# Substitutions in a minibinder against 3-oxoacyl-[acyl-carrier protein] reductase

The target is a bacterial 3-oxoacyl-[acyl-carrier protein] reductase, an enzyme of fatty acid synthesis, from the Terrabacteria group. The site comprises a stretch of exposed strand, the helices flanking it and several nearby loops.

Target sequence: MDTTTAHVNEMMKVNFMGVFHGMQAVIPHMKQQQKGSIINNVSVSSFAPIPHSSAYASTKAAVVAMSKAAATELGPLGIRVNMIHPGAIDTDMAKVTTSTSDSYEDVPLGRMGTPTEIAKAVAFLASDESSYCTGTELIVDGGMTLH

Starting binder, 76 residues: LPDIKVPVFGDYYDEDPERSFSLLAFREGNKIYIITIKLKDDSKESFVYDEAKKTFSELDKRETEEVYQKYKEIFQ

Predicted complex (target, then binder):
């Protein structure tokens, strides 16, 4: 574990408190409108941590707990709070068609996801198409965490 | 002021920095804008879902920069 106390504190400040403050900033507007959808970007590492990521995984697990508590508290106000767990996403679109992804043999779908695929998941949770979803964790990882 | 119904919070960081990204979103009327930012080089892609038309499309570079600036104005 190559993590200092200062590094851990910084990750808590950015990952956990950043999400808390972001929700705090938008809730008054959503409360006035009696409608809203908050999507917290978390990580599969919150429930399937990889080695040497203990501080990061812990901060994301804290966000999961905070998100579920918020979903319970804000539901009566018409505000939904959901989470997305992206897996490996290939953000280099120019190279995907010319290379084979042979490092992804443990991913059931056999590839990295695309930014488009994650964006569609966000659009689902953001829209009324997911109107009965709150407190849910949407895993978008090609099945990676299943083996 | 834009209708802020769909914030996305949190960065993906420290798992694979060469494949890490930020995920941002906001709503303006019937349109939901989503922005992905690759943490390696800050390159951006953006998308729009038109909830009224049920259409999903990727925006070009100029449009992406405009949408990103609007996001920053909303969430500073």
């Amino acid at each position: 574990m190559d993590t200092t106390t200062a590094h851990v504190n910084e990750m808590m400040k950015v990952n956990f408190m950043g999400v808390f403050h972001g929700m705090q900033a938008v809730i008054p507007h959503m409360k006035q409108q009696q409608k809203g959808s908050i999507i917290n970007n978390v990580s599969v590492s919150s429930f399937a941590p990889i080695p040497h990521s203990s501080a990061y995984a812990s901060t994301k697990a804290a966000v999961v707990a905070m998100s579920k508590a918020a979903a319970t508290e804000l539901g009566p106000l018409g505000i939904r709070v959901n989470m997305i767990h992206p897996g490996a996403i290939d953000t280099d679109m120019a190279k995907v068609t010319t290379s084979t992804s042979d490092s992804y043999e443990d991913v059931p779908l056999g590839r990295m996801g695309t930014p488009t695929e994650i964006a569609k998941a966000v659009a689902f949770l953001a829209s009324d198409e997911s109107s009965y979803c709150t407190g849910t964790e949407l895993i978008v990882d090609g099945g990676m965490t299943l083996h | 002021l834009p209708d802020i119904k769909v914030p996305v919070f949190g960065d993906y960081y420290d798992e694979d920095p060469e494949r890490s990204f930020s995920l941002l979103a906001f709503r303006e009327g019937n349109k939901i804008y989503i922005i992905t930012i690759k943490l390696k080089d800050d390159s951006k892609e953006s998308f729009v879902y038109d909830e009224a038309k049920k259409t999903f499309s990727e925006l070009d570079k100029r449009e992406t920069e405009e949408v990103y600036q609007k996001y920053k104005e909303i969430f500073q």

All structures and effects on binding are computed estimates, and none has been tested experimentally.

Binder strand 1 pairs with the target backbone at Ile39 and Asn41, while binder strands 3 to 5 cover the target helix running from Pro115 to Ala126. Each step makes substitutions in the running best, initially the starting binder, and is compared with it.

## The first strand and its adjoining loops

Taken as a pair, p.Glu15Asp + p.Arg27Gln appears binding-neutral in the model. Shortening binder loop residue 15 removes a marginal contact with target Ser45, and Gln27 in strand 2 lacks arginine's hydrogen bond to the target Ala126 backbone. Neither contact seems essential, and the starting binder is retained.

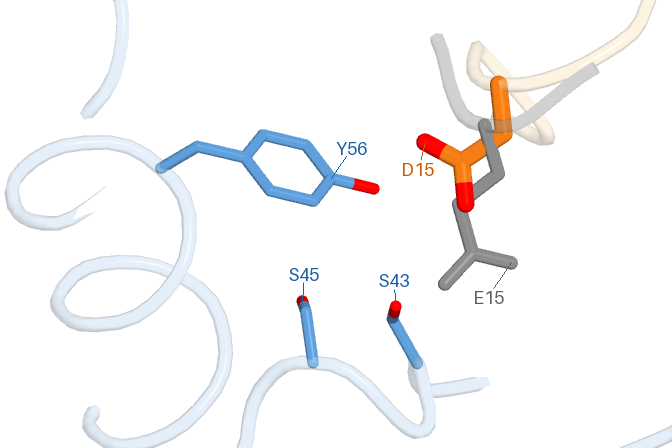
Close-up of p.Glu15Asp near target Ser43, Ser45 and Tyr56, with the old side chain gray, the new one orange and target residues blue. These views use one predicted model apiece and draw its polar contacts as dashes; only those that persist from model to model count as bonds in the text.

Following p.Tyr13Phe + p.Glu15Pro, the binder is predicted to bind about as tightly as the running best. Phe13 keeps the loop's backbone hydrogen bond to target Tyr56 and packs against target Val14 and Tyr56, while Pro15 only grazes target Ile50. The added packing brings no evident gain, and the pair is dropped.

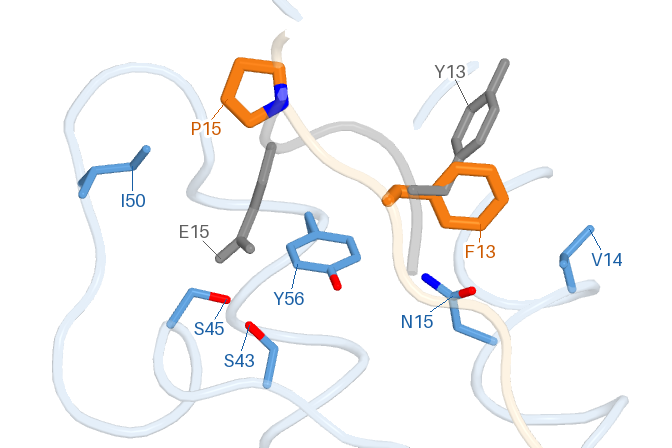
The p.Tyr13Phe + p.Glu15Pro substitutions with target Val14, Ser45, Ile50 and Tyr56.

In the p.Gly10Lys + p.Tyr13His variant, the modeled hold on the target is essentially unchanged. Lys10 loses glycine's backbone hydrogen bond to target Asn41, and His13 rests against target Tyr56 instead of bonding to it. Binder Asp11 gains a hydrogen bond to that tyrosine, which may compensate. Neither substitution is kept.

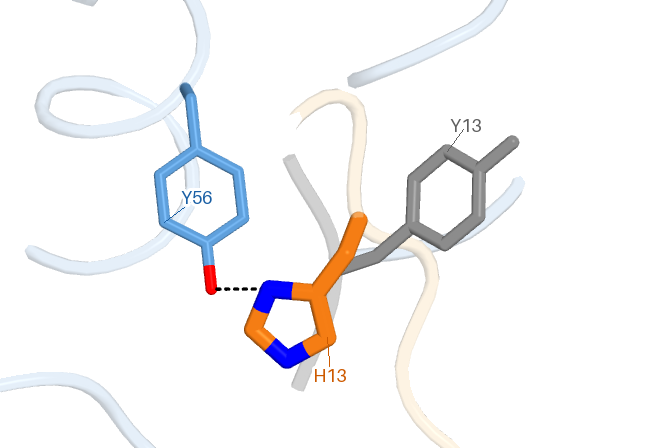
The p.Tyr13His substitution beside target Tyr56.

Together, p.Phe9His + p.Ile34Val has little predicted effect on binding. Phe9 in strand 1 lies among target Val19, Gly22, Met23, Val26 and Ile38, whereas the more polar histidine makes no stable contact. Val34 in strand 3 still meets target Ala119 and Val122. The binder shifts, and new contacts from its residues 3 to 5 may offset the loss. The running best stands.

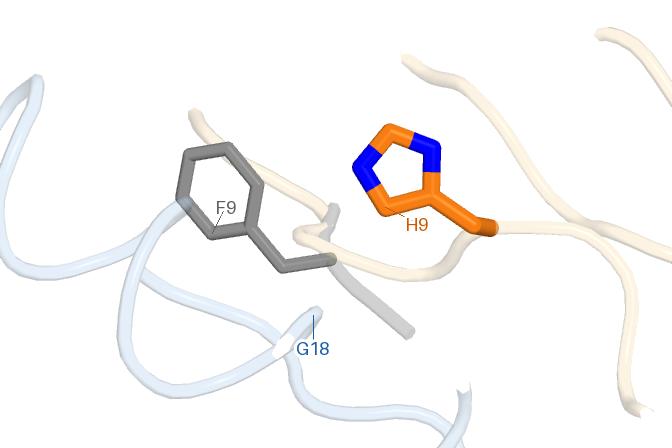
The p.Phe9His substitution near target Gly18, with the old binder superimposed on the new pose.

After p.Lys5Asn + p.Val6Phe, binding is expected to remain about as tight. Binder residue 5 trades backbone pairing with target Ser37 for a hydrogen bond to target Gln33, and residue 6 moves from target Ala126 to Val26. Binder Val8 replaces Pro7 in pairing with target Ile39, suggesting that the strand can settle in more than one way. The variant is set aside.

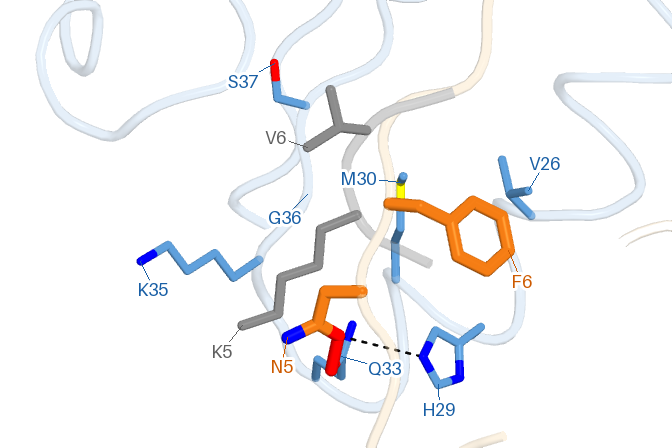
The p.Lys5Asn + p.Val6Phe substitutions with target Val26, Met30, Gln33 and Ser37.

With p.Asp11Tyr + p.Ile32Asn, the predicted hold is weaker. Tyr11 loses the loop's backbone hydrogen bond to target Lys60, and polar Asn32 in strand 3 gives up most of isoleucine's packing on target Ala126 and Ser127. Binder Phe9 also loses part of its hydrophobic seat. Either substitution could be responsible, and both are discarded.

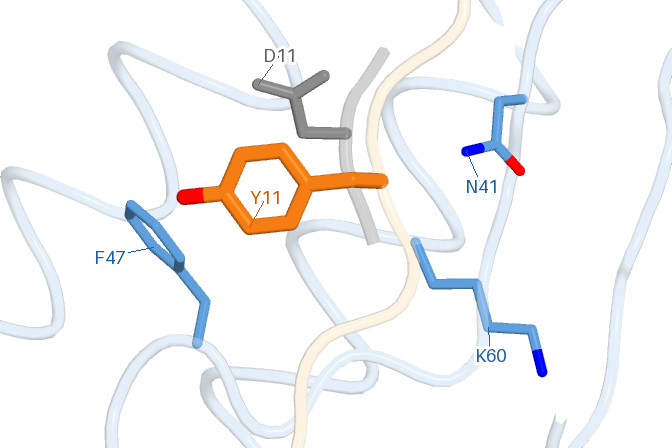
The p.Asp11Tyr substitution with target Asn41, Phe47 and Lys60.

Taken together, p.Tyr12His + p.Glu45Gln appears to favor binding in the model. Tyr12 only brushes the target, but the smaller histidine packs against target Pro86 and hydrogen-bonds to the Gly87 backbone. Strand 4 residue 45 loses its charge and stays on target Pro115. The new loop contacts are a plausible cause, although neither substitution is isolated. This variant becomes the running best.

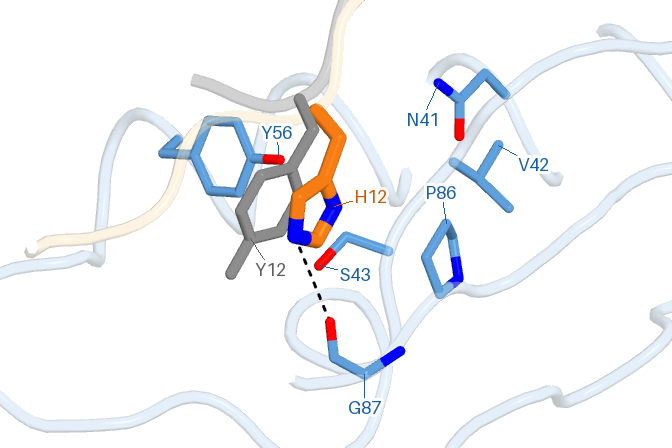
The p.Tyr12His substitution with target Asn41, Ser43, Tyr56, Pro86 and Gly87.

## The outer strands and the interface rim

Following p.Lys5Arg + p.Lys38Arg, predicted binding is about as tight as in the running best. Binder residue 5 remains at the fringe of target Met30 and Ser37. Arg38 in strand 3 keeps its contact with target Thr91 and adds a salt bridge to Asp92. Water often competes with such ion pairs, which may explain the lack of gain. The pair is not retained.

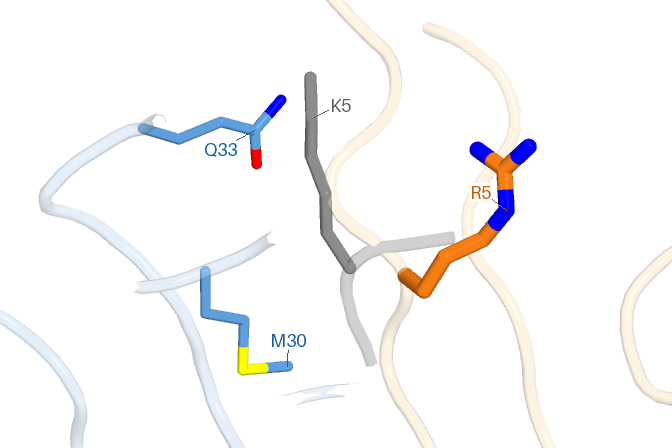
The p.Lys5Arg substitution near target Met30 and Gln33.

In the p.His12Tyr + p.Phe56Leu variant, the computed hold is weaker. Restoring tyrosine removes the contacts with target Pro86 and Gly87. In strand 5, Leu56 still covers target Ala119 and Lys120 but does not reach Ala123 as phenylalanine does. Both losses may contribute, so the running best keeps His12 and Phe56.

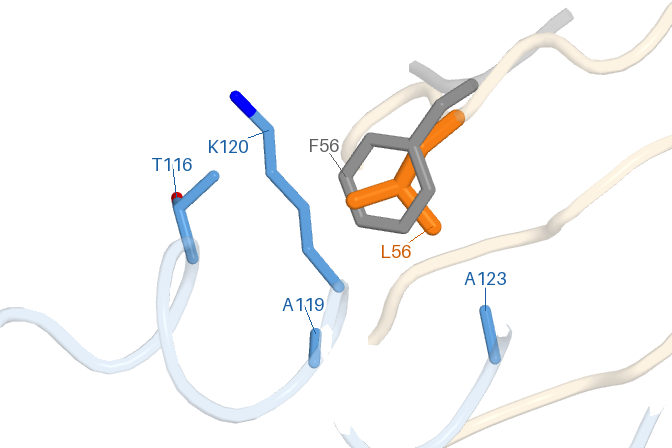
The p.Phe56Leu substitution with target Thr116, Ala119, Lys120 and Ala123.

As a pair, p.Phe56Ala + p.Glu58Lys is predicted to disfavor binding strongly. Ala56 leaves target Ala119, Lys120 and Ala123 and touches only Thr116. Its strand 5 neighbor, residue 58, makes only glancing contact with either charge. The binder shifts and its His12 loses target Pro86 and Gly87, suggesting that the large ring helps position the whole sheet. The variant is discarded.

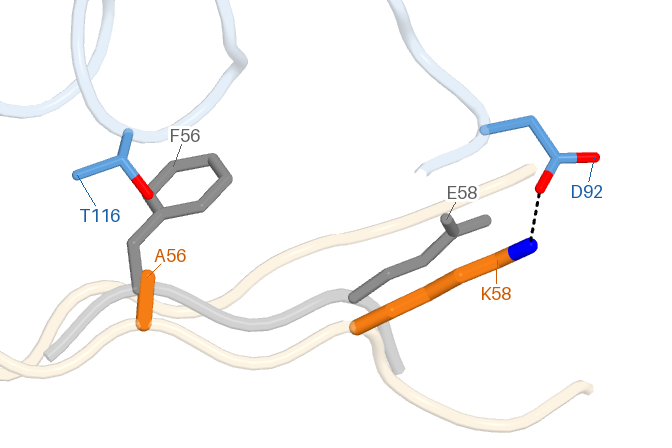
The p.Phe56Ala + p.Glu58Lys substitutions with target Asp92 and Thr116, the old binder overlaid on the new pose.

After p.Arg19Glu + p.Phe56Asp, the binder is expected to bind much less tightly. Loop residue Glu19 loses arginine's packing against target Ile89 and Met112. Asp56 hydrogen-bonds to target Thr116, but a short, charged side chain is a poor substitute for a ring on this helix face. The pose shifts again, consistent with a need for hydrophobic bulk at binder position 56. Neither substitution is kept.

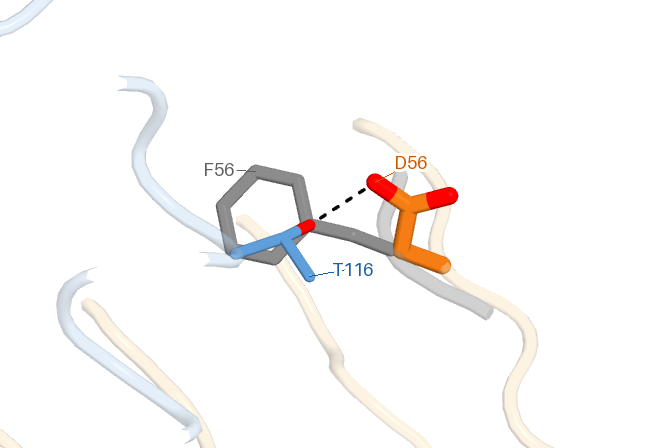
The p.Phe56Asp substitution beside target Thr116, with the old binder placed on the new pose.

For p.Gln45Glu + p.Glu51Lys, the modeled hold is much weaker. Binder residue 45 stays on target Pro115. Loop residue Lys51 loses glutamate's packing on target Ser127 and its hydrogen bond to the Asp128 backbone, and the salt bridge from binder Lys54 to target Glu129 disappears. These contacts may matter more than relieving the repulsion between Glu51 and target Asp128, though the restored charge at 45 could also contribute. The pair is dropped.

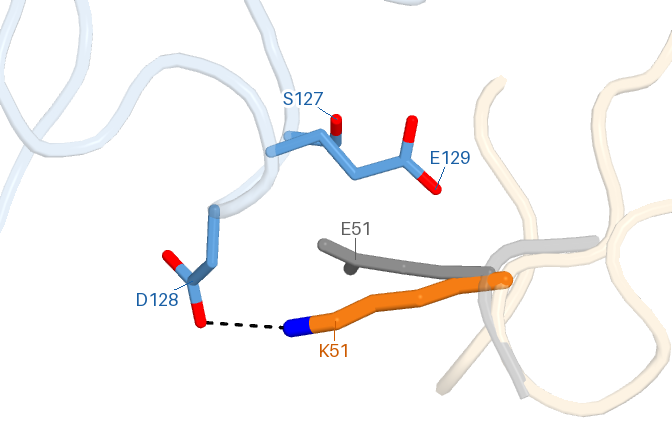
The p.Glu51Lys substitution with target Ser127, Asp128 and Glu129.

In combination, p.Asp11Trp + p.Phe47Val appears to disfavor binding strongly in the model. Bulky Trp11 loses the backbone hydrogen bond to target Lys60 and finds little packing in return. In strand 4, Phe47 spans target Pro115, Thr116 and Ala119, whereas valine reaches only Ala119. Reduced helix coverage and a disturbed loop are both plausible causes, and the running best stands.

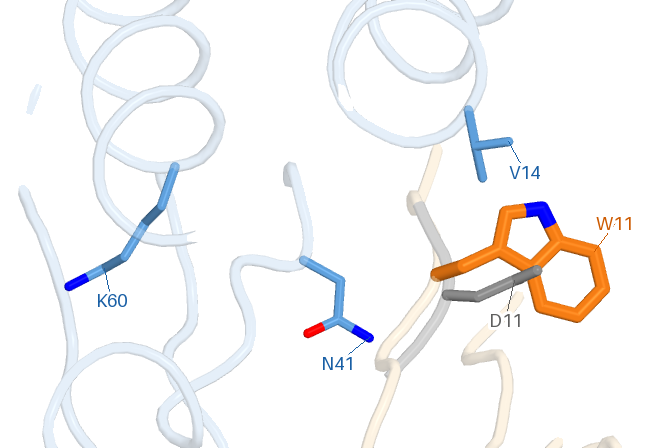
The p.Asp11Trp substitution with target Val14, Asn41 and Lys60.

## The loops and the paired strand

Following p.Asp11Val + p.Arg19Gln, the binder is predicted to bind about as tightly as the running best. Val11 also lacks the bond to target Lys60, so losing that bond alone probably does not explain the results with aromatic residues there. Gln19 leaves target Ile89 but keeps Met112 and hydrogen-bonds to the Thr91 backbone. The pair is not carried forward.

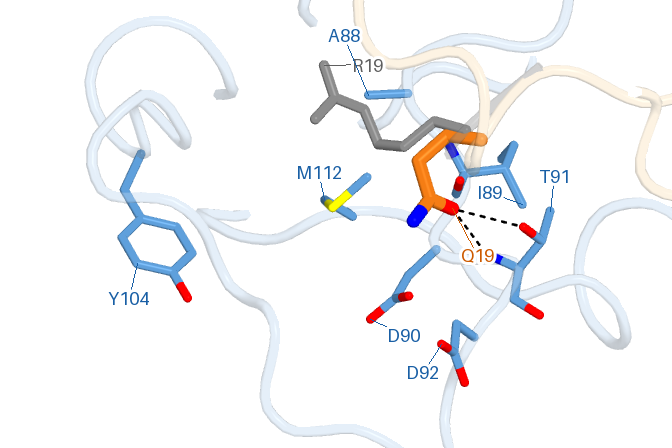
The p.Arg19Gln substitution with target Ile89, Thr91 and Met112.

In the p.Lys5Glu + p.Phe75Lys variant, the computed hold is about the same. Binder residue 5 skims target Met30 and Ser37 with either charge, and Lys75 in the binder helix gives up only a faint contact with target Val26. Binder His12 loses its hydrogen bond to target Gly87, so that bond may be dispensable. The running best is unchanged.

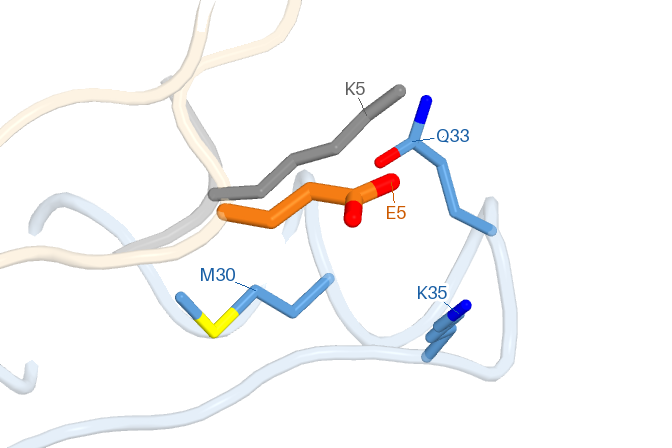
The p.Lys5Glu substitution near target Met30, Gln33 and Lys35.

Taken as a pair, p.Arg19Asn + p.Glu51Pro is predicted to disfavor binding. The shorter Asn19 hardly reaches target Ile89 and Met112. Pro51, which cannot donate a hydrogen bond and constrains its loop, loses the bond to target Asp128 and most contact with Ser127. Binder His12 also leaves target Pro86 and Gly87. The variant is set aside.

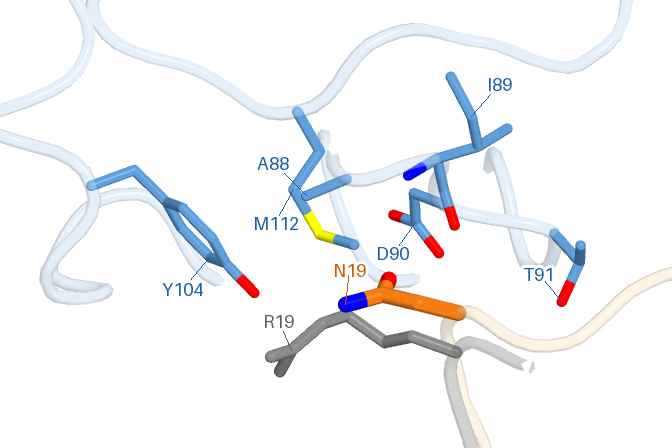
The p.Arg19Asn substitution with target Ala88, Ile89 and Met112.

After p.Arg19Asn + p.Thr36Val, binding is expected to match the running best closely. Asn19 here packs against target Met112, and nonpolar Val36 in strand 3 sits more fully on target Pro115 than threonine does. Because Asn19 is tolerated, Pro51 is the likelier cause of the previous step's loss, unless Val36 masks a cost. Neither substitution is adopted.

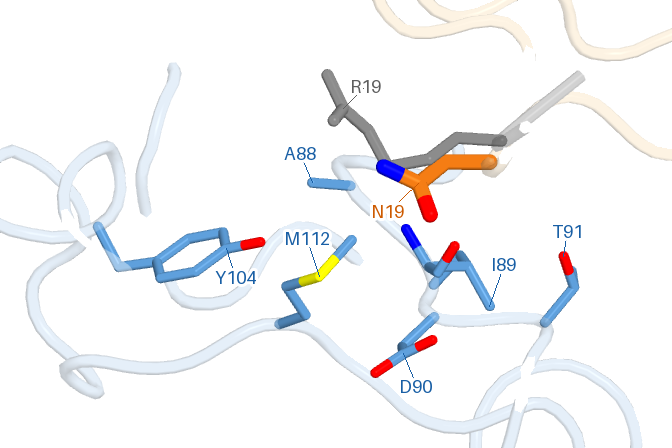
The p.Arg19Asn substitution with target Ile89, Thr91, Tyr104 and Met112.

With p.Pro7Ala + p.Ile34Val, the predicted hold is stronger. Ala7 gives up packing on target Met30 and Ile38, keeps Val26, and pairs with the backbone of Ser37 as well as Ile39. Unlike proline, alanine has a backbone NH, which probably suits strand pairing. Binder Leu1 and Ile4 also settle against target His29. Val34 keeps target Ala119 and Val122 but loses Ala123, and its share of the effect is unresolved. This variant becomes the running best.

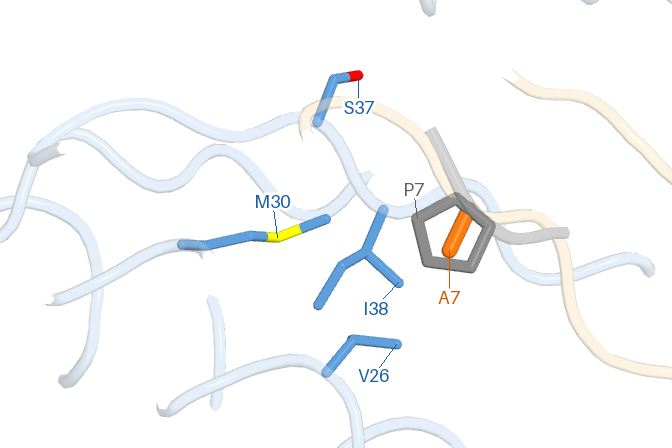
The p.Pro7Ala substitution with target Val26, Met30, Ser37 and Ile38.

Together, p.Asp3Gln + p.Val8Phe appears to disfavor binding strongly in the model. Near the binder's N-terminus, Gln3 loses most of aspartate's contact with target Gln33. Phe8 adds target Val122 to its packing on Ile39, yet binder Leu1, Ile4 and Gly10 lose contacts with target His29, Gln33 and Asn41, respectively. The larger ring may pry the paired strand away, although a role for Gln3 cannot be excluded. The pair is discarded.

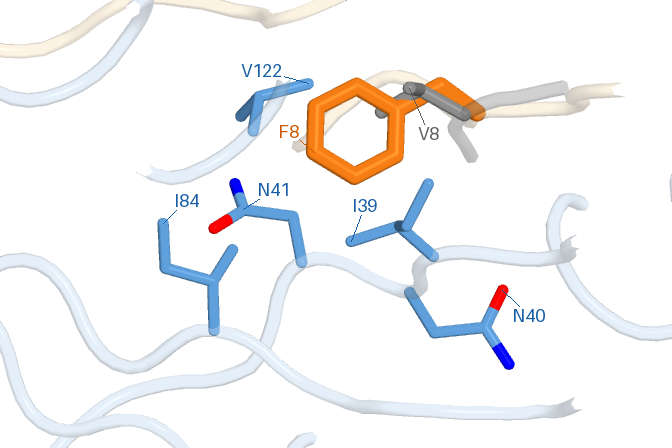
The p.Val8Phe substitution with target Ile39, Asn41, Ile84 and Val122.

## The resulting interface

The best design carries p.Pro7Ala + p.Tyr12His + p.Ile34Val + p.Glu45Gln. It is predicted to bind far better than the starting binder, and its interface is modeled with confidence.

Final sequence: LPDIKVAVFGDHYDEDPERSFSLLAFREGNKIYVITIKLKDDSKQSFVYDEAKKTFSELDKRETEEVYQKYKEIFQ

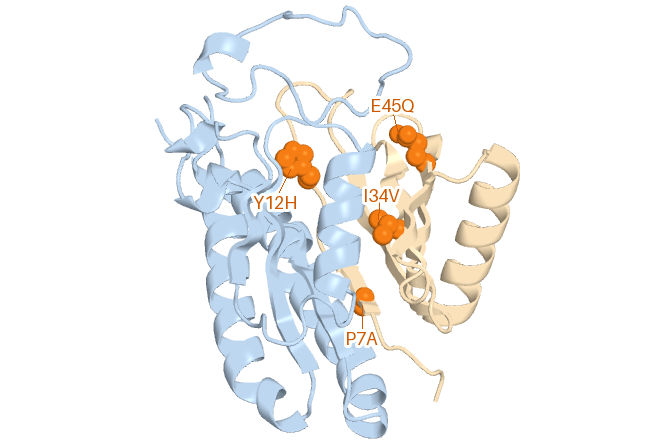
The final complex, with the target pale blue, the binder pale orange and side chains that differ from the start as orange spheres.

## What the target favors

Because substitutions are made in pairs, preferences at single positions remain inferences. The predictions favor a binder strand that pairs with target Ser37, Ile39 and Asn41, with alanine rather than proline at binder position 7 and a compact valine at 8. Binder Phe9 fills the adjacent hydrophobic patch, although a shifted pose tolerates its loss. Histidine at binder position 12 suits target Pro86 and Gly87.

Across the target helix from Pro115 to Ala126, the predictions favor large hydrophobic rings at binder positions 47 and 56, aliphatic side chains at 32 and 34, and neutral glutamine at 45. Binder Glu51 is worth keeping despite its proximity to target Asp128. Binder positions 5 and 15 tolerate varied side chains, and 19 accepts glutamine or asparagine.

The changes to avoid are those accompanying weaker predicted binding: smaller or charged residues at binder position 56, valine at 47, asparagine at 32, lysine or proline at 51, and aromatic bulk at 8 or 11.